Client: What surface does this antibody Fv cover on UPF0342 protein RBAM_010030, from Bacillus velezensis?

Target: MAVHFYDAAYDLEKALRNSDEYSRLRGLYDQVNADESAKRMFDNFRNVQLQLQQKQMSGEEITQEEVEQAQKTVALVQQHELISQLMEAEQRMSMLIGELNKIIMKPLEELYGSQQ

Starting binder: VH: QVQLVESGGGVVRPGRSLRLSCAASGFPFVLYIMNWVRQAPGKGLEWVAYIGFLGSQKYYRDSVKGRFTISRDDSKNTLYLQMNSLRTEDTAVYYCARNFLYGPHAFEPPLILAVWGLGTTVTVSS VL: DIVMTQSPLSLSVTPGEPASISCRSSQSLLHAGGKSYLDWYLQKPGHSPQLLIYLVSNRFSGVPDRFSGSGSGTEYTLKISRVEAEDVGVYYCMQSSPDQSTFGQGTKLEIK

The predicted pose of the binder on its target:
Amino acid sequence: MAVHFYDAAYDLEKALRNSDEYSRLRGLYDQVNADESAKRMFDNFRNVQLQLQQKQMSGEEITQEEVEQAQKTVALVQQHELISQLMEAEQRMSMLIGELNKIIMKPLEELYGSQQ
Amino acid sequence: QVQLVESGGGVVRPGRSLRLSCAASGFPFVLYIMNWVRQAPGKGLEWVAYIGFLGSQKYYRDSVKGRFTISRDDSKNTLYLQMNSLRTEDTAVYYCARNFLYGPHAFEPPLILAVWGLGTTVTVSS
Amino acid sequence: DIVMTQSPLSLSVTPGEPASISCRSSQSLLHAGGKSYLDWYLQKPGHSPQLLIYLVSNRFSGVPDRFSGSGSGTEYTLKISRVEAEDVGVYYCMQSSPDQSTFGQGTKLEIK
Repeated sequence: MAVHFYDAAYDLEKALRNSDEYSRLRGLYDQVNADESAKRMFDNFRNVQLQLQQKQMSGEEITQEEVEQAQKTVALVQQHELISQLMEAEQRMSMLIGELNKIIMKPLEELYGSQQ
Repeated sequence: QVQLVESGGGVVRPGRSLRLSCAASGFPFVLYIMNWVRQAPGKGLEWVAYIGFLGSQKYYRDSVKGRFTISRDDSKNTLYLQMNSLRTEDTAVYYCARNFLYGPHAFEPPLILAVWGLGTTVTVSS
Repeated sequence: DIVMTQSPLSLSVTPGEPASISCRSSQSLLHAGGKSYLDWYLQKPGHSPQLLIYLVSNRFSGVPDRFSGSGSGTEYTLKISRVEAEDVGVYYCMQSSPDQSTFGQGTKLEIK
């Protein structure tokens, strides 16, 4: 592989690290983790997500108690100004990554995507 | 038990509007990416629209962009599809479908449609 | 759009015999992280679709082990090692991307 190809990839990584989107995400992540109450609330939310994901993979049924607990936990994080902003920043980063992947794949899309 | 029940289908003339609903139960609806998929009579499946966690990202197939709006009301565990300027080619059974629940840092999740509703029929004819 | 082409479009199989359905994409389905976003669904007569295989080769919960998926790049295969009467229906492959998810046209499986 050409060295210039990898140089471009590292330039993209550097640009991402310096982007407004990454700076906002990193700042909000740090703020949540510095606020003990917010950190506990966010960690609990993530644990609920992980437990439900594990049940999905194993085929276990989600109990009504687990549904109710997850709904309460989500309601708390949605009302929390700092955590809701962090989740929005995570979603924005997800969109940015998706857009970058489309750009990277464009030559292959053009080569194969035109049906003759 | 996990359940998705669509409603709001009907027979309408071209150019009119319909709003479809999908009532969800048995899972924490707010955490899931939701989709609409349709199937024209005697035809295959066609993805229509996607709505992300907390209504964050909305995507549409090109043929419905500007005419259809996907939305969700997490307090009512309900998914919606507002269909405006309906055309005869929009005639189909419409399914709502629940995506896999992915981990908290899944930045590019696939659409894996694990749970499907029973469908509601939309007929657009003059 | 990414076009998904299934073959055959119709398949008649004697019970107990194997079946193979192929799905070809107009471009590679490989995404960041090295995974291909290709899934298989079954729609039994009179029913809603149901998930069988996700991310090429993973069986969904409750799917019998006689179903298997394989493939990479632009070519993917669903295999049924021993067809049973309950396997009758239309099989769809699906590729996913946030704004371009597409299904194949379907393969109808019938019992001889």

Consultant: A mostly helical one. With each chain numbered sequentially, the heavy-chain loops cover hydrophobic target residues such as F45, V74 and M87, and polar ones such as Q56, Q91 and S94. The light chain reaches target K102 and E109. Every structure and outcome here is computed, and none is measured.

Client: Give me a call on heavy-chain A106→I: keep, cut, or indifferent?

Consultant: Keep; predicted binding improves slightly, and this variant becomes the baseline for further swaps. Neither side chain at this CDR-H3 position touches the target steadily, so the contacts don't explain the gain.

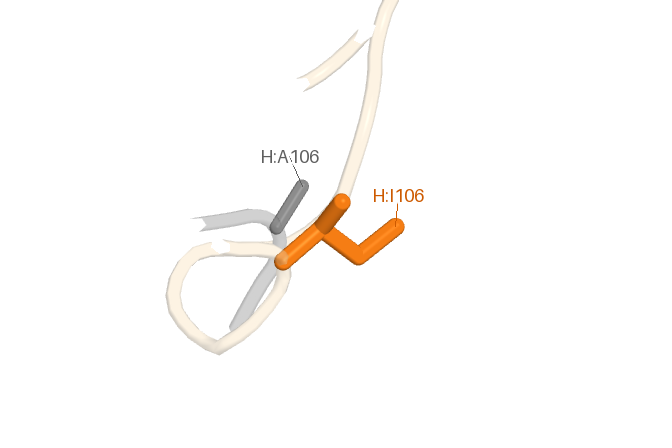
Heavy-chain A106→I, with the old side chain gray and the new one orange; target residues, otherwise blue, are too distant to appear. Each close-up shows one of several predicted models, with close polar atoms joined by dashes; the text goes by what most predictions agree on, which may be fewer bonds.

Client: In what direction, if any, would heavy-chain Q57→N with light-chain H31→F move binding?

Consultant: No direction; predicted binding stays put, as does the baseline. In CDR-H2, the shorter asparagine retains glutamine's contact with target M95 but gives up Q91. Light-chain position 31, in CDR-L1, makes no lasting contact either way.

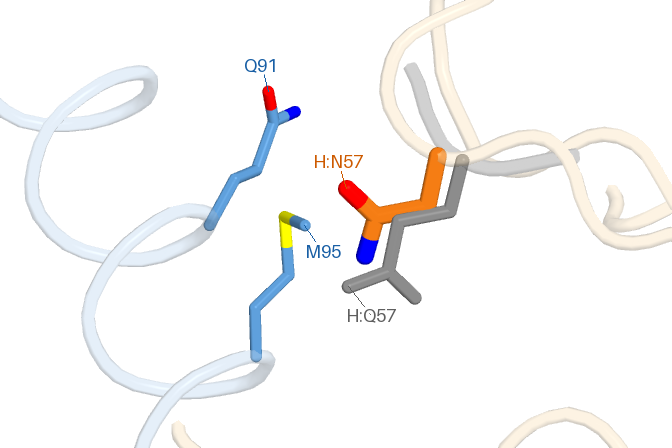
Heavy-chain Q57→N beside target Q91 and M95.

Client: Would the variant with heavy-chain S56→Y and F107→N bind weaker than the baseline, or stronger?

Consultant: Stronger, by prediction, and both swaps join the baseline. In CDR-H2, serine's hydrogen bond to target Q91 gives way to a broad ring lying against M87, E88 and Q91. In CDR-H3, phenylalanine rests on target M93 and S94, whereas asparagine hydrogen-bonds to S94 and touches I97. Wider coverage and a polar partner for S94 could each help, but their shares are unknown.

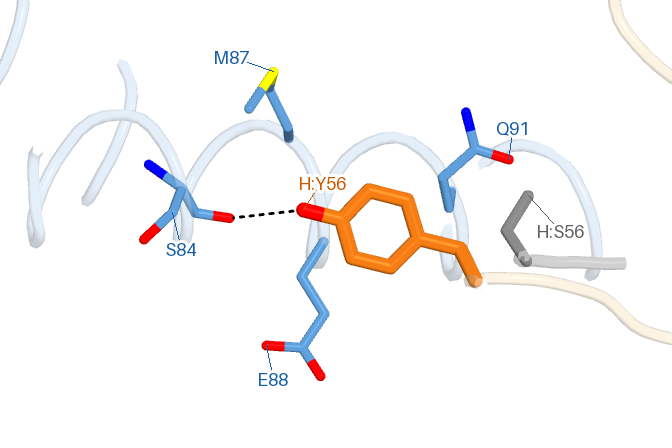
Heavy-chain S56→Y with target S84, M87, E88 and Q91.

Client: My colleague thinks heavy-chain F100→M binds more poorly than the baseline. Is that true?

Consultant: No, predicted binding is comparable, and the baseline stands. Methionine lies against target Q56 just as phenylalanine does, suggesting that this CDR-H3 contact doesn't require a ring.

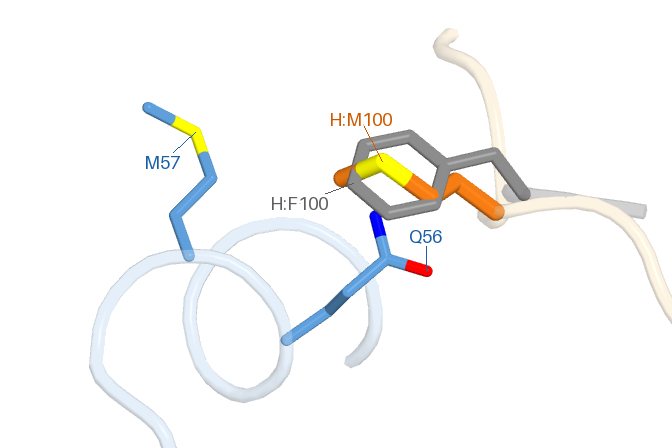
Heavy-chain F100→M near target Q56 and M57.

Client: Keep, cut, or indifferent on heavy-chain G103→T?

Consultant: Indifferent; modelled binding is flat, so glycine stays. Its backbone hydrogen bond from CDR-H3 to target Q53 disappears, and threonine only grazes L50 and Q53. New contacts nearby, including heavy-chain F100 with target M57, may compensate.

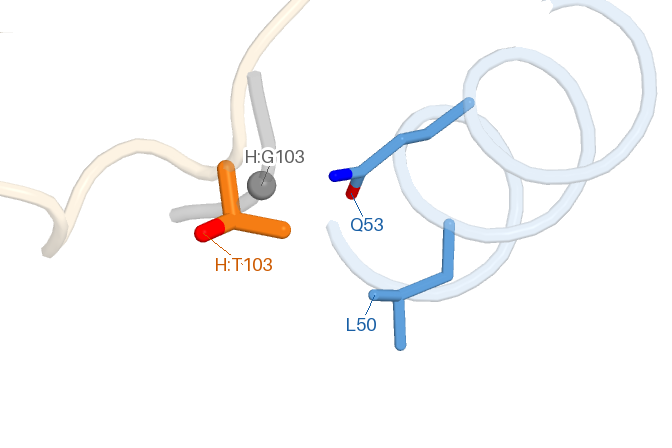
Heavy-chain G103→T with target L50 and Q53.

Client: Which way, if any, would heavy-chain F53→Y move binding?

Consultant: Downward, in the prediction, so the swap is dropped. This CDR-H2 phenylalanine nestles among target F45, V74 and M87. Tyrosine loses that packing and makes a backbone hydrogen bond to Q91 instead. Its added hydroxyl probably sits poorly in so hydrophobic a patch.

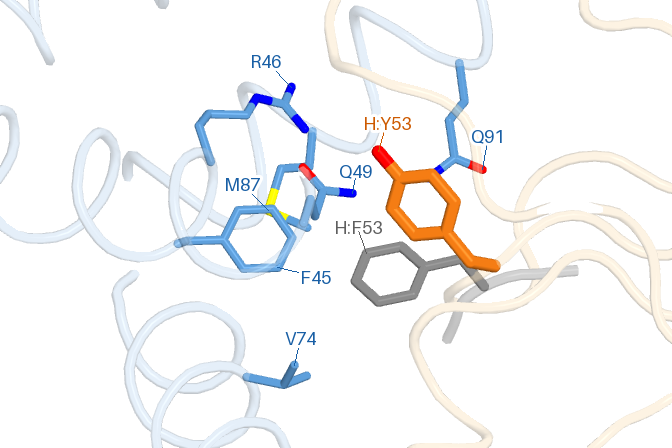
Heavy-chain F53→Y with target residues including F45, V74, M87 and Q91.

Client: Would heavy-chain L54→F together with F100→L bind weaker or stronger?

Consultant: Much weaker, as modelled; neither is kept. In CDR-H2, phenylalanine retains leucine's contact with target Q78 and adds M87, while position 100 still meets Q56. However, heavy-chain P28, F53 and L101 lose target I62, V74 and L52, respectively. This variant alone can't tell us which swap is responsible.

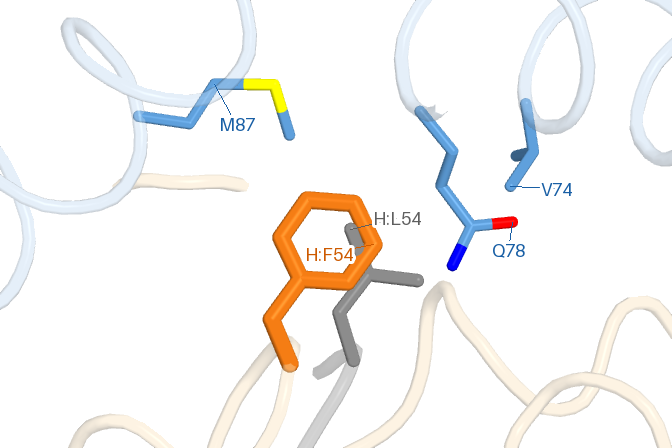
Heavy-chain L54→F, from the paired swaps, with target V74, Q78 and M87.

Client: Is my colleague's hunch true, that heavy-chain L54→F alone binds more poorly than the baseline?

Consultant: Yes, predicted binding is far poorer, so leucine stays. The ring reaches target V74 and M87 as well as Q78, but neighbouring heavy-chain F53 loses F45 and V74. The extra bulk seems to crowd its neighbour out: one residue can gain contacts while the interface suffers.

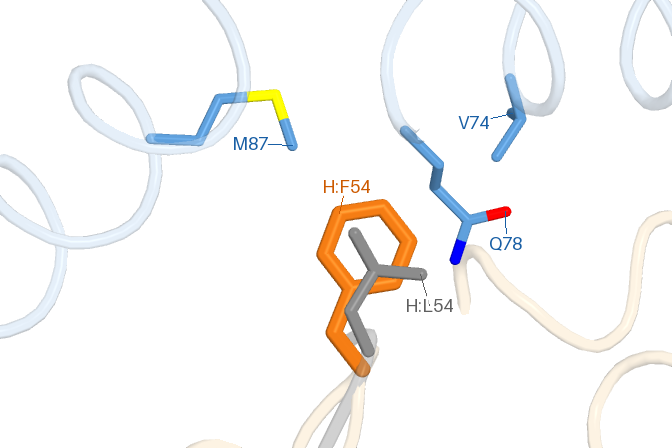
Heavy-chain L54→F alone, with target V74, Q78 and M87.

Client: What's your call on heavy-chain G52→E plus F100→M?

Consultant: Cut; computed binding worsens sharply. The CDR-H2 glycine has no steady contact, and glutamate merely brushes target Q91. Methionine now only skims Q56, and heavy-chain F53 loses target V74 and M87. Since F100→M alone is neutral, I suspect the bulk and charge of glutamate, though it could be the combination.

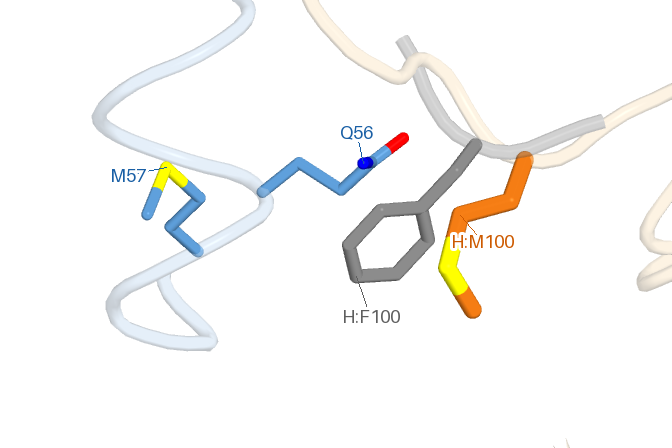
Heavy-chain F100→M, from the paired swaps, beside target Q56 and M57.

Client: In what direction would heavy-chain Y56→G with P104→V take binding?

Consultant: Downward, the prediction says, and the baseline holds. Glycine gives up tyrosine's packing against target M87 and E88 and scarcely reaches Q91. In CDR-H3, valine meets target R46 as proline does. Losing the ring is the likelier cause, although neither swap is isolated.

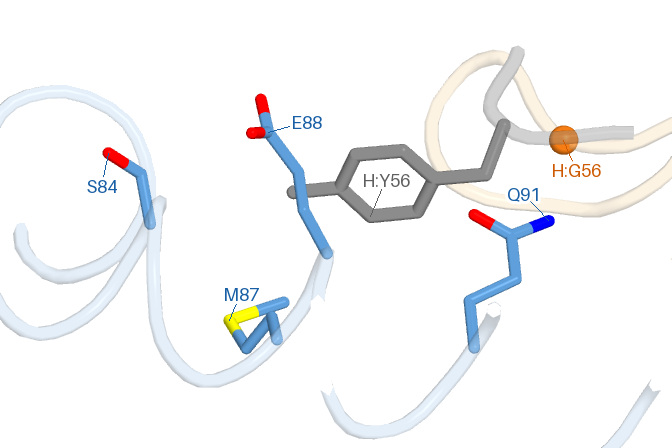
Heavy-chain Y56→G with target S84, M87, E88 and Q91.

Client: Weaker or stronger for heavy-chain Y102→R with light-chain H31→F?

Consultant: Weaker is the expectation, so both are dropped. The CDR-H3 tyrosine hardly reaches target Q53, while arginine hydrogen-bonds to Q91. Light-chain F31 meets target N101, where histidine has no steady partner. But the binder shifts, and heavy-chain Y56 comes away from target M87, E88 and Q91, which plausibly outweighs those gains.

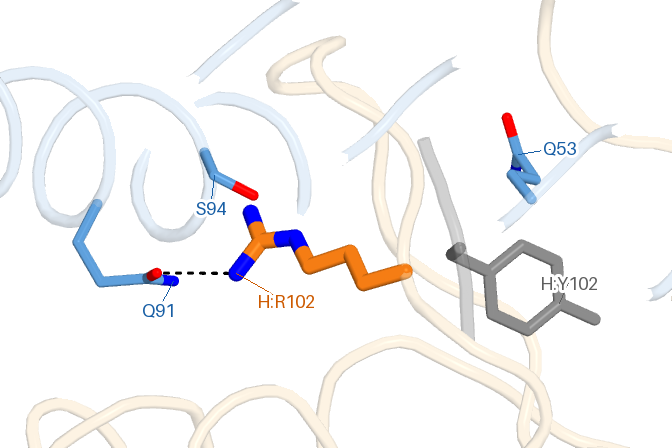
Heavy-chain Y102→R with target Q53, Q91 and S94.

Client: My colleague expects light-chain Y54→F to bind more poorly. Your opinion?

Consultant: No, modelled binding is comparable, and the baseline is unchanged. Without its hydroxyl, this framework ring goes from grazing target M57 to resting against it. Meanwhile heavy-chain Y56 loses target M87 and E88, so the effects may cancel.

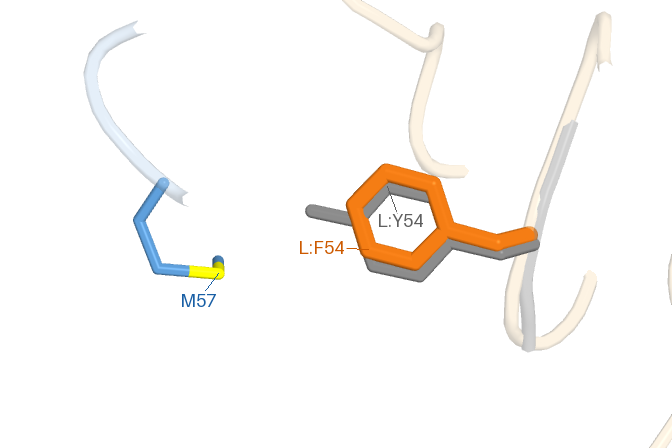
Light-chain Y54→F near target M57, with the old binder overlaid on the new pose.

Client: And heavy-chain E108→D: keep, cut, or indifferent?

Consultant: Indifferent; predicted binding is level, and glutamate remains. It touches target G98 from CDR-H3, whereas the shorter aspartate holds no steady contact. That touch apparently contributes little, or small gains elsewhere replace it.

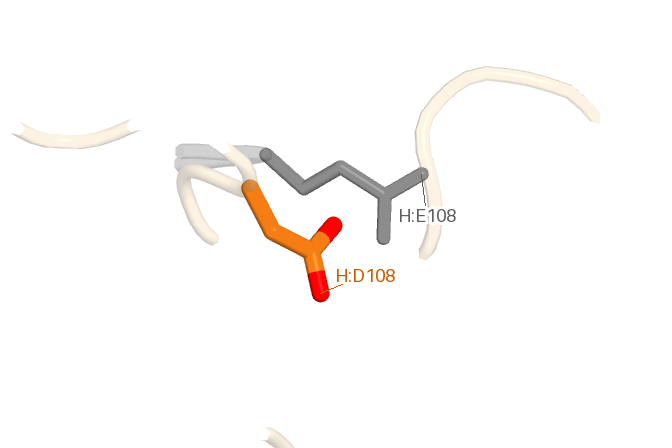
Heavy-chain E108→D, with the old binder overlaid on the new pose and no target residue near enough to draw.

Client: Where would heavy-chain F53→P and P104→T, with light-chain S97→L, move binding?

Consultant: Upward, as computed, and all three are carried forward. At heavy-chain 104, proline simply leans on target R46; threonine hydrogen-bonds to R46 and E90 and adds a backbone hydrogen bond to Q91. Heavy-chain P53 surrenders the ring's packing against target F45, V74 and M87 and just brushes Q91, though heavy-chain L54 picks up M87. Light-chain 97, in CDR-L3, has no steady contact before or after. The new polar bonds may repay the lost packing, but no single swap can take the credit.

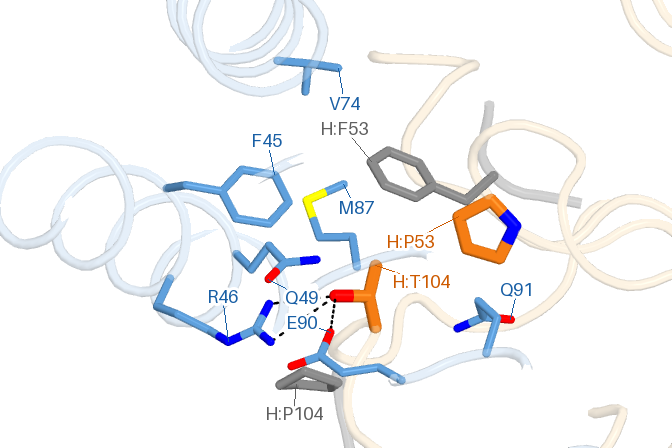
Heavy-chain P104→T and F53→P with target residues including F45, R46, V74, M87, E90 and Q91.

Client: Which design comes out best overall?

Consultant: That variant, combining heavy-chain F53→P, S56→Y, P104→T, A106→I and F107→N with light-chain S97→L. It is predicted to bind far better than the start, with moderate confidence in the modelled interface.

Its sequence: VH: QVQLVESGGGVVRPGRSLRLSCAASGFPFVLYIMNWVRQAPGKGLEWVAYIGPLGYQKYYRDSVKGRFTISRDDSKNTLYLQMNSLRTEDTAVYYCARNFLYGTHINEPPLILAVWGLGTTVTVSS VL: DIVMTQSPLSLSVTPGEPASISCRSSQSLLHAGGKSYLDWYLQKPGHSPQLLIYLVSNRFSGVPDRFSGSGSGTEYTLKISRVEAEDVGVYYCMQSLPDQSTFGQGTKLEIK

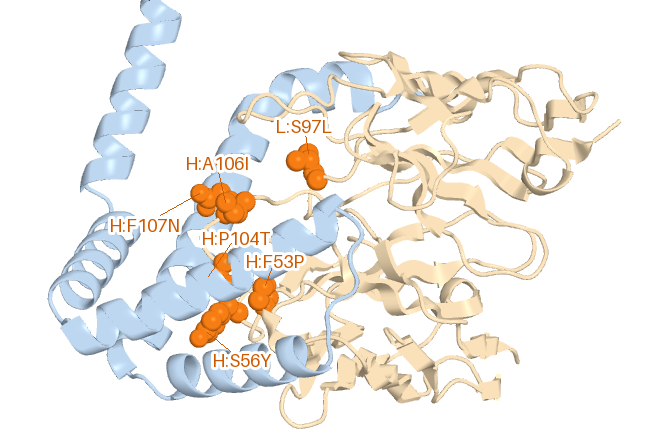
The whole final complex, target pale blue and binder pale orange, with side chains that differ from the start as orange spheres.

Client: So what does this target want from a binder?

Consultant: The predictions favor hydrophobic packing alongside well-placed polar groups. On the heavy chain, that means nonpolar P28, V30 and L31 over target F45, V67, A70 and V74, leucine at 54 against Q78 and M87, and tyrosine at 56 across M87, E88 and Q91. In CDR-H3, either phenylalanine or methionine at 100 suits target Q56, and L101 adds packing and backbone hydrogen bonds. Small polar residues at 104 and 107 pair with target R46, E90 and S94, though their support, like that for Y56, comes from combined swaps. Light-chain D99 supplies a salt bridge to target K102.

On the heavy chain, the predictions disfavor phenylalanine at 54 and tyrosine at 53, even though proline can replace the ring at 53 in combination. More tentatively, they argue against glutamate at 52, arginine at 102, and removing the ring at 56.